The binder covered a surface of a Lachnospiraceae phosphoesterase formed mainly by two exposed strand edges, with hydrophobic side chains between them and an acidic patch to one side. All structures and binding effects described here came from computation rather than experiment.

Target sequence: MKALIVSDTHGYDKNFYEVIEKVGPVDMVIHAGDLSGSERDFRRELNCALMMVTGNNDWGSMLKQEELFEFDGHTILLTHGHRDGVYYGTDRLIYKASEKGADIVIYGHTHVPAIEYDEELGIWAVNPGSLSLPRQNGHQASYLIMETDASSEVHFTVNYL

Starting minibinder: MERVTLSELKALVREVGRGERLTVRPRNGQIIVEVSRNGKERRVYAVDLSASRRSRRVRLVLR

Structure prediction before any mutation:
Amino acid sequence: MKALIVSDTHGYDKNFYEVIEKVGPVDMVIHAGDLSGSERDFRRELNCALMMVTGNNDWGSMLKQEELFEFDGHTILLTHGHRDGVYYGTDRLIYKASEKGADIVIYGHTHVPAIEYDEELGIWAVNPGSLSLPRQNGHQASYLIMETDASSEVHFTVNYL
Amino acid sequence: MERVTLSELKALVREVGRGERLTVRPRNGQIIVEVSRNGKERRVYAVDLSASRRSRRVRLVLR
Repeated sequence: MKALIVSDTHGYDKNFYEVIEKVGPVDMVIHAGDLSGSERDFRRELNCALMMVTGNNDWGSMLKQEELFEFDGHTILLTHGHRDGVYYGTDRLIYKASEKGADIVIYGHTHVPAIEYDEELGIWAVNPGSLSLPRQNGHQASYLIMETDASSEVHFTVNYL
Repeated sequence: MERVTLSELKALVREVGRGERLTVRPRNGQIIVEVSRNGKERRVYAVDLSASRRSRRVRLVLR
């Protein structure tokens, strides 16, 4: 199975639609928050499963702050991370994922892509960065591709625009 | 495949950018990272996750 993971588009959605065209068919699109009102447009334009949560800039949105869902035998916790101290590390997120039975936590907020694996707990913590407002050195927009193989083993690929 | 420390891997990964892809996957006791440019110049690194180390967590903060 294949999923596109994005975050922090902030209403500047040009790059998101370009990535959708470039990547081609995926089973799921996952948006980790700060959509600035674009969630209805995304529902209208996409033909696959779509998971979205609110971020710290999503005033008045009807989206949940967290989602817990299945992806090819993996349990995913999706949250923006702004309430979980992600600027100071992922410990709180990883403990939350563990408590909820998730083996993958997907977050955003920092606008910097990151991949972390905790071997003891068997938990991935991953951040796609921002497609619209990247903050890492070089300021390149980024997204993740999450894939499972025939054995349902998961891997993550970081892509830059 | 080159076996590296986590510190060495972080330095290598810091230079990944436009036109490059970075794939991360687990492998029994290791994290395998592949960096490529347009399917060329493929470099594969392995980091051992030792039970005797202070942390069993690998964190890659990317450009």

The binder's first strand ran along target F156 to V158, and its fourth along I115 to Y117. Residues numbered up to 63 are the binder's, and all higher numbers are the target's. Each step was compared with the reference, the best design up to that point.

## Step 1: positions 57 and 62

The mutations were R to Y at position 57 and L to E at position 62. R57, in the fourth strand, formed salt bridges with target D91, E116 and D118 and lay against I94. Loop residue L62 touched P113 and V158 and shared a backbone hydrogen bond with P113.

Predicted binding was reduced, and the variant could not be placed reliably. Removing a positive charge from the acidic patch and adding a carboxylate beside hydrophobic residues were both plausible causes.

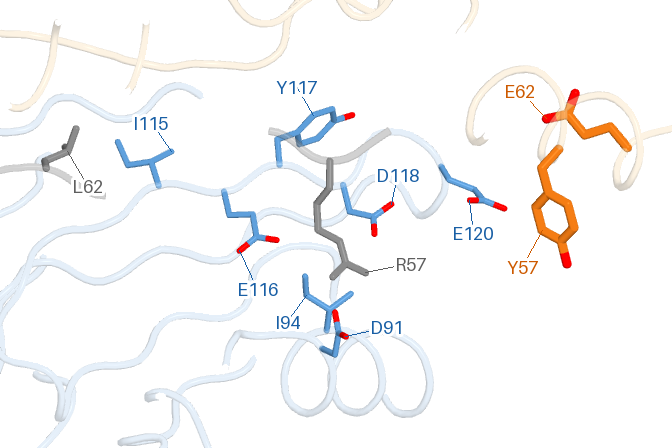
R to Y at position 57 and L to E at position 62, overlaid on the earlier pose near target D91, E116 and D118, with old side chains gray, new ones orange and target residues blue. These views use one predicted model apiece and draw its polar contacts as dashes; the text counts only contacts that most of the models share.

## Step 2: positions 20, 22 and 57

This step combined E to H at position 20, L to N at position 22 and R to N at position 57. E20 grazed target V158 and Y160, L22 paired its backbone with V158, and R57 held the acidic patch.

The variant underperformed badly in silico, with no dependable binding geometry. Asparagine could not replace arginine's salt bridges, and its low strand propensity may also have mattered at 22.

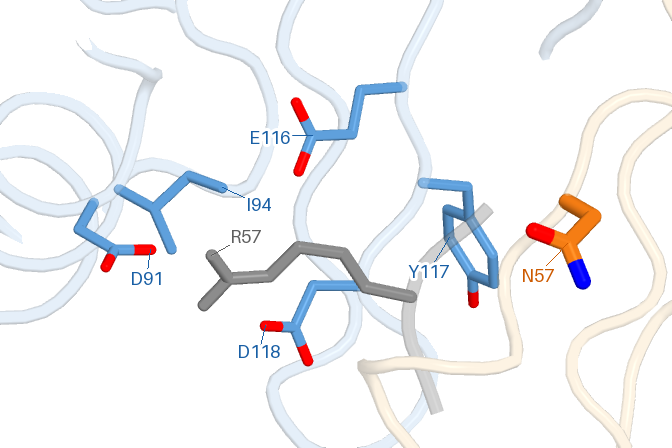
R to N at position 57, overlaid on the earlier pose near target D91, E116 and D118.

## Step 3: positions 25, 26 and 49

R to I at position 25 and P to L at position 26, both in the first strand, came with L to K at position 49. The old residues rested on target H155, on Y117 and W124, and on E119, respectively.

Predicted binding was essentially unchanged, so the reference stayed. All kept their partners, and K49 added a salt bridge to E119, perhaps too exposed to be worth much.

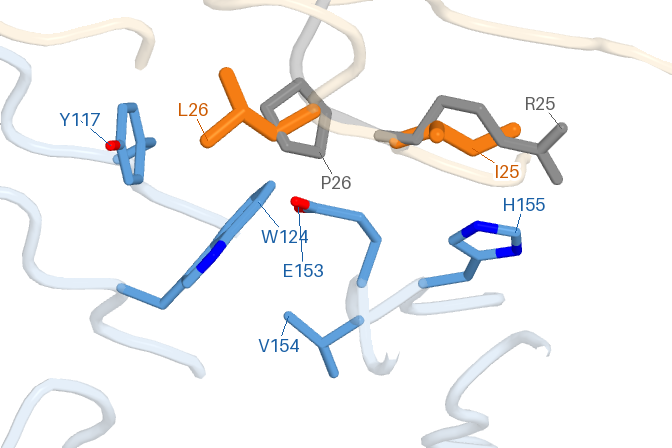
R to I at position 25 and P to L at position 26, with target Y117, W124 and H155.

## Step 4: positions 20 and 25

The mutations were E to D at position 20, at the fringe of target V158 and Y160, and R to D at position 25, which lay against H155.

Predicted binding was much weaker, and the pose was uncertain. Position 25 was the likelier cause, since aspartate is short, favors strands poorly and brought negative charge toward an already acidic surface.

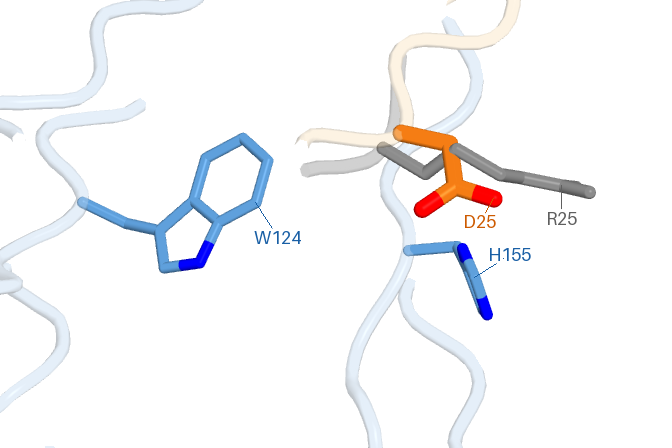
R to D at position 25, with target W124 and H155.

## Step 5: position 24

The only mutation was V to R at position 24. V24 sat against target I115 and W124 while its backbone hydrogen-bonded to F156.

This was predicted to be very harmful, and no trustworthy pose emerged. A long, charged side chain probably could not fit this hydrophobic site without disturbing the strand pairing.

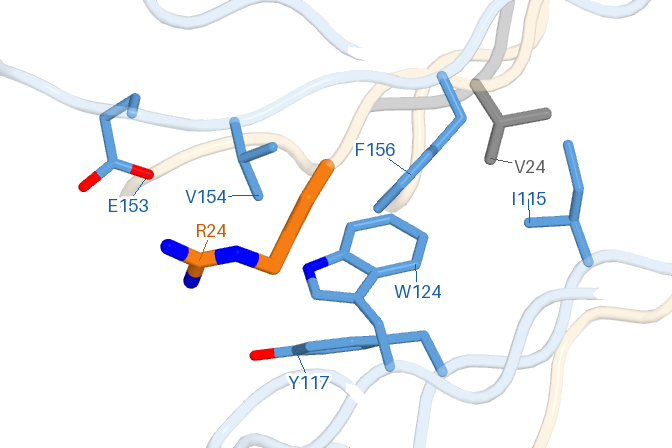
V to R at position 24, overlaid on the earlier pose near target I115, W124 and F156.

## Step 6: positions 24 and 25

Next came V to A at position 24, facing target I115 and W124, and R to Y at position 25, facing H155.

Predicted binding improved, and this became the reference. Both residues kept their contacts. Binder I31 reached W124 and L49 reached Y117, while T23, R57 and L62 lost contact with H155, I94 and P113, respectively. Alanine may have let the strand settle closer, and tyrosine offered the histidine a broad face, but their contributions were not separated.

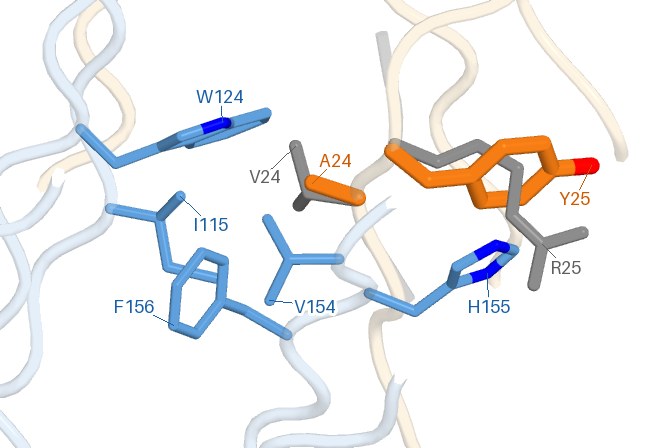
V to A at position 24 and R to Y at position 25, with target I115, W124 and H155.

## Step 7: positions 18 and 26

R to Y at position 18 was paired with P to V at position 26. Loop residue R18 made a backbone hydrogen bond to target Q140, and P26 touched W124.

The pair outperformed the reference in silico and was carried forward. Y18 lay against Q140 and L161, and V26 met both Y117 and W124. Binder R57 regained I94, though T23 eased off T157 and I31 left Y117. Added aromatic surface or valine's preference for strands could have explained the gain.

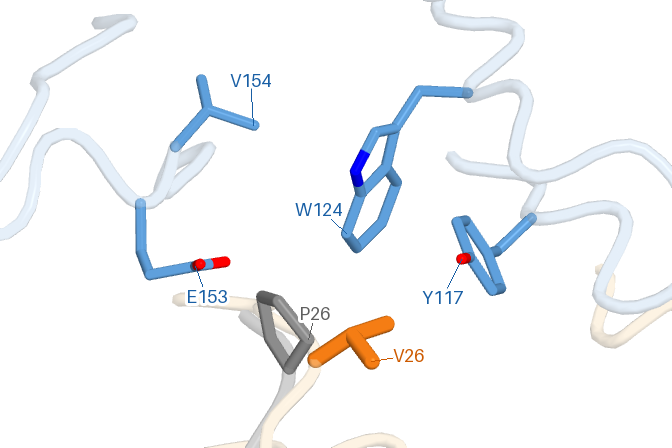
P to V at position 26, with target Y117 and W124.

## Step 8: positions 21, 38 and 62

The mutations were R to Q at position 21, N to D at position 38 and L to M at position 62. R21 hydrogen-bonded to target N159, and N38 had no lasting contact. L62 touched V158, with backbone bonds to P113 and Y160.

Predicted binding was stronger, and all were kept. Q21 rested on T157, and Y18 picked up Y160. M62 lost the Y160 bond but lay across both P113 and V158, perhaps helped by methionine's flexibility. D38 stayed off the target, and no mutation could be credited alone.

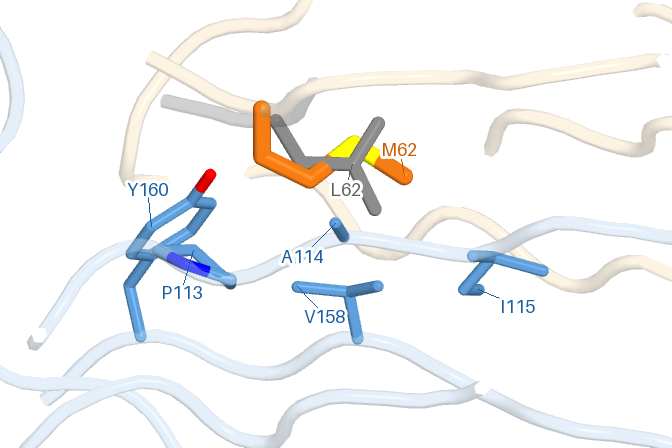
L to M at position 62, with target P113, V158 and Y160.

## Step 9: positions 50 and 60

S to T at position 50 accompanied L to F at position 60. S50 only brushed target E119, while L60 paired its backbone with I115.

The combination was predicted to be harmful. T50 made no consistent contact. F60 added side-chain contact with I115, but binder Y18 lost Y160 and L49 lost Y117, suggesting that the larger ring may have shifted the binder.

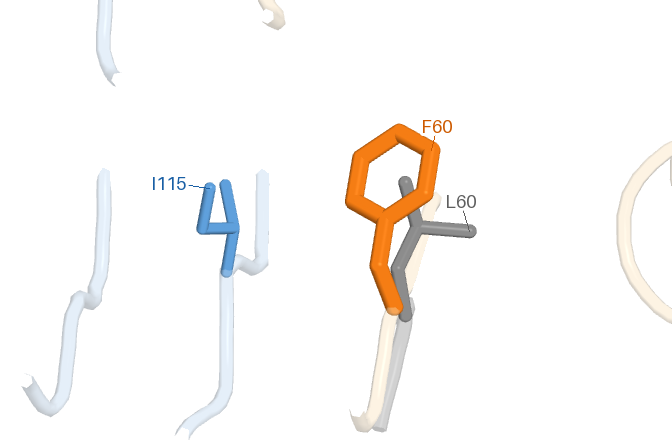
L to F at position 60, with target I115.

## Step 10: position 52

This step made S to L at position 52, a loop site with no persistent target contact.

Predicted binding improved, giving a new reference. L52 did not engage the target either, so the contacts offered no explanation.

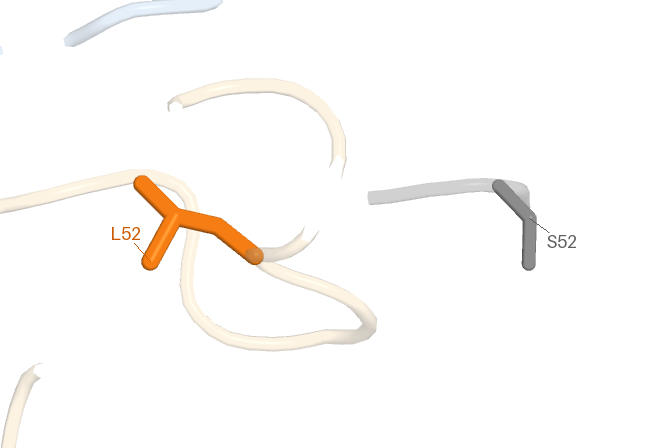
S to L at position 52, with the old binder overlaid on the new pose and no target residue close enough to draw.

## Step 11: positions 25 and 63

Y to S at position 25 came with R to K at position 63. Y25 lay on target H155, and the terminal R63 skimmed Q136 to G138 and Y160.

The variant underperformed in silico. S25 still touched H155, and K63 remained peripheral. Binder I31 lost W124, although T23 gained H155 and R56 gained Y95 and D118. Serine probably covered the histidine less well than a larger side chain.

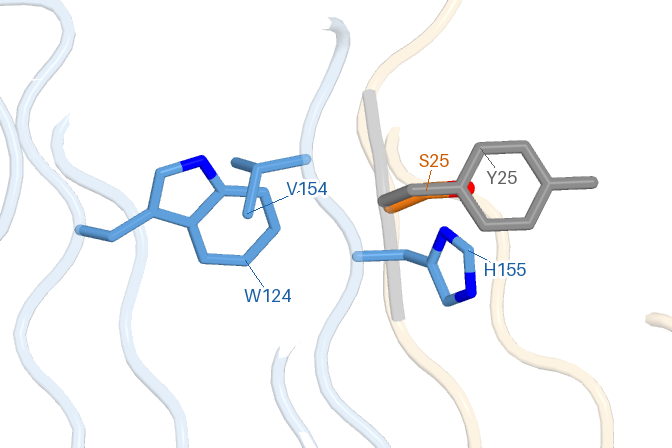
Y to S at position 25, with target W124, V154 and H155.

## Step 12: positions 22, 56 and 62

The mutations were L to M at position 22, R to F at position 56 and M to L at position 62. L22 paired with target V158. R56 had a backbone bond to E119 and a salt bridge to E120, and M62 engaged P113 and V158.

Predicted binding was sharply reduced. M22 and F56 kept their backbone bonds, but the salt bridge disappeared, L62 moved from P113 toward Y160, and Q21 left T157. Leucine had served at 62 in earlier references, so the lost charge or the change at 22 seemed the stronger suspects.

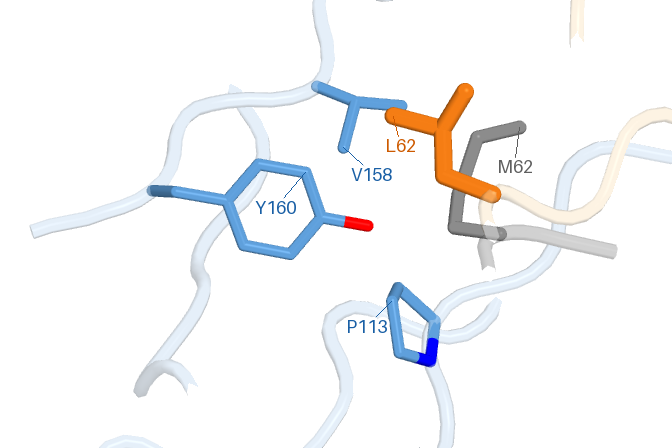
M to L at position 62, with target P113, V158 and Y160.

## Step 13: positions 25, 58 and 59

This step joined Y to D at position 25, V to M at position 58 and R to W at position 59. Y25 covered target H155, V58 paired its backbone with Y117, and R59 formed a salt bridge with E116.

Together they were predicted to be very harmful. D25 still met H155, but M58 and W59 made only glancing contact, and the backbone bonds to Y117 and E119 were gone despite a few new contacts nearby. The fourth strand appeared partly unzipped, and aspartate at 25 may have added to the cost.

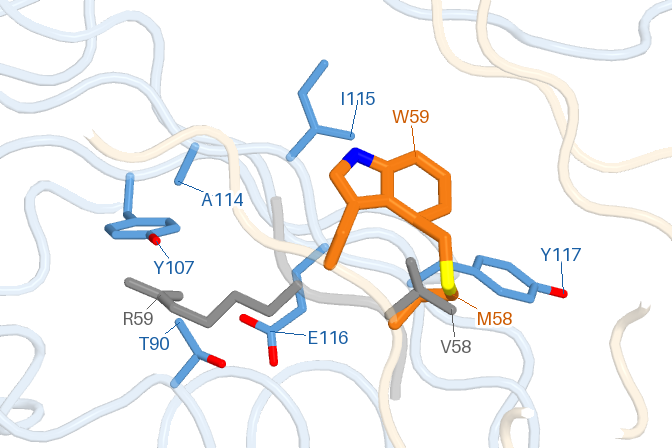
V to M at position 58 and R to W at position 59, with target I115, E116 and Y117.

## Step 14: positions 17 and 47

G to P at position 17 was tried with V to F at position 47. Loop residue G17 just reached target Y160, and V47, in the third strand, had no regular contact.

Predicted binding was stronger, and both were carried forward. Neither new residue held the target. Binder T23 gained H155, while R57 lost its salt bridge to E116. A stiffer loop or better internal packing was possible, but the contacts did not explain the gain.

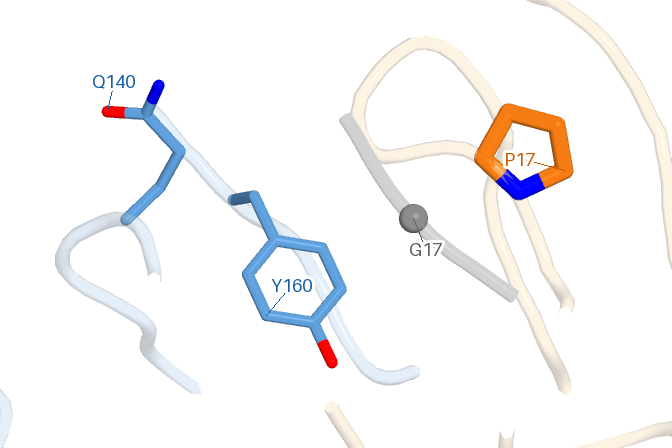
G to P at position 17, with target Q140 and Y160.

## Step 15: positions 59 and 62

The mutations were R to N at position 59 and M to P at position 62. R59 formed a salt bridge with target E116 and a hydrogen bond with Y107. M62 touched P113, I115 and V158, with a backbone bond to P113.

The pair was predicted to be harmless but no help, and was not adopted. N59 still touched E116, and P62 still covered P113 and V158. The salt bridge and hydrogen bonds were lost, so they appeared dispensable in this setting.

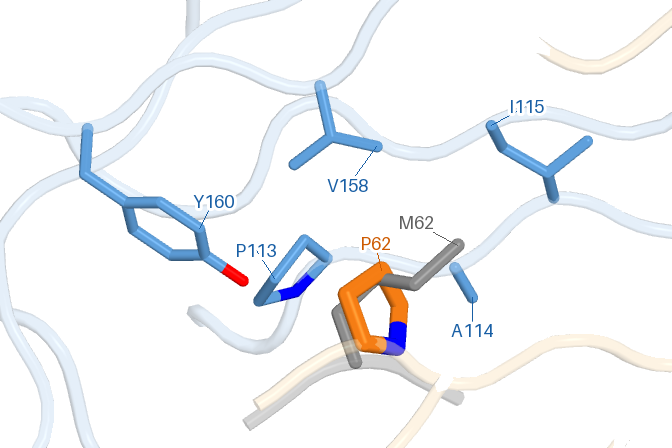
M to P at position 62, with target P113, I115 and V158.

## Step 16: positions 21, 22 and 24

The first strand received Q to L at position 21, L to R at position 22 and A to G at position 24. Q21 touched target T157, L22 paired with V158, and A24 paired with F156 while touching I115.

Predicted binding was far weaker, and the binder's placement was doubtful. Glycine probably loosened the strand and removed its contact with I115, though the other mutations may have contributed.

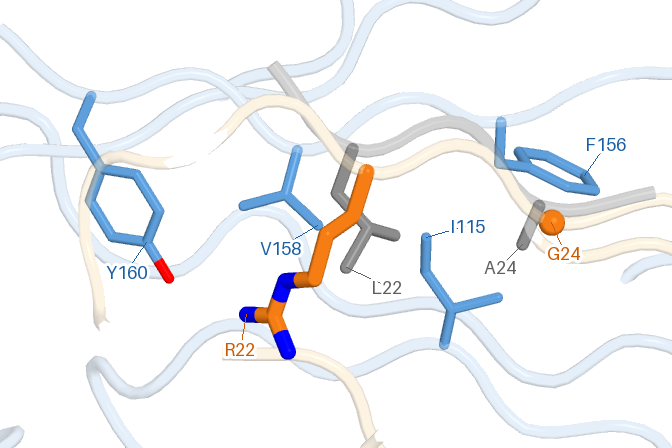
L to R at position 22 and A to G at position 24, with target I115, F156 and V158.

## Step 17: positions 27 and 57

R to K at position 27 was combined with R to Y at position 57. R27 formed a salt bridge with target D149, and R57 with D91 and D118, while also touching I94 and E116.

This variant underperformed in silico. K27 merely grazed E153, and Y57 kept contact only with D118. Lost charge pairing at either site was the likely reason.

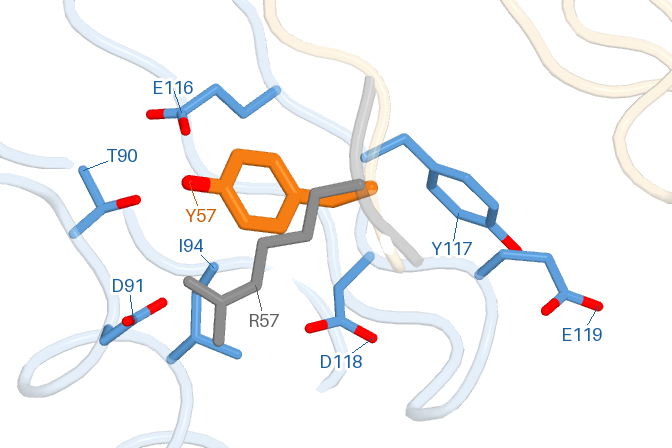
R to Y at position 57, with target D91, I94, E116 and D118.

## Step 18: positions 24, 25 and 27

The mutations were A to Y at position 24, Y to H at position 25 and R to M at position 27. The old side chains met target I115, H155 and D149, respectively.

Predicted binding was greatly reduced. Y24 spread over I115, W124 and V158, and H25 hydrogen-bonded to H155, but M27 lost the target. Binder I31 moved from W124 to Y117, T23 left H155, and M62 lost its backbone bond to P113. The bulky tyrosine may have wedged the surfaces apart, compounding the lost salt bridge.

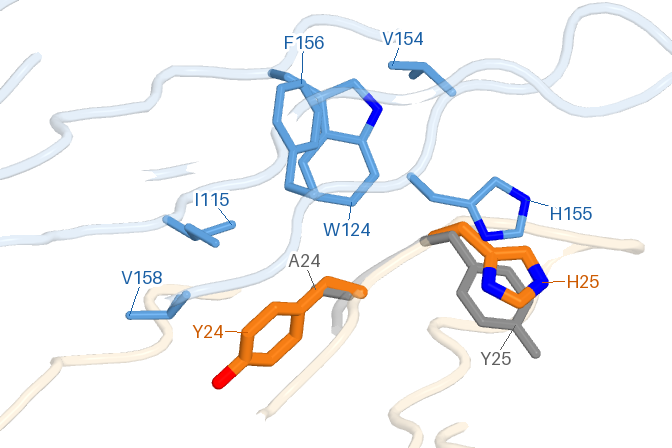
A to Y at position 24 and Y to H at position 25, with target I115, W124, H155 and V158.

## The resulting design

The best design came from step 14. It far outperformed the start in silico, and its interface was modelled with confidence.

Final sequence: MERVTLSELKALVREVPYGEQLTAYVRNGQIIVEVSRDGKERRVYAFDLSALRRSRRVRLVMR

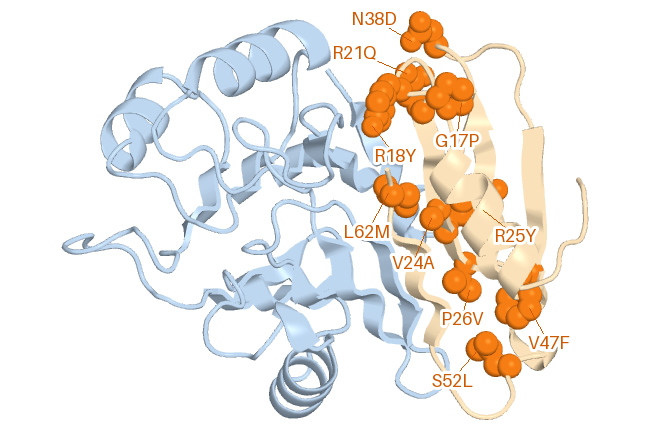
The final complex, with the target pale blue, the binder pale orange and side chains that differ from the start as orange spheres.

## What the target asks of a binder

The predictions favored backbone pairing along both target edges: binder positions 22 and 24 with V158 and F156, and positions 56, 58 and 60 with E119, Y117 and I115. Position 24 suited a small hydrophobic residue, alanine or valine, whereas variants with arginine, tyrosine or glycine there fared much worse. Position 25 favored a sizeable side chain over H155, with tyrosine in the best design, and aspartate appeared only in large predicted losses.

Hydrophobic residues at 26 and 31 covered the Y117 and W124 patch, and Y18 lay against Q140 and Y160. Position 62 accepted methionine, leucine or proline near V158. The acidic side favored arginine at 57, facing D91 and D118, while R59 appeared replaceable by asparagine. L22, R27 and R56 also looked worth keeping, although none of these, nor R57, was mutated alone.

Overall, the predictions argued against crowding the paired strands or stripping positive charge from 57. Additional contacts did not reliably mean stronger predicted binding, and some gains came from positions that never held the target.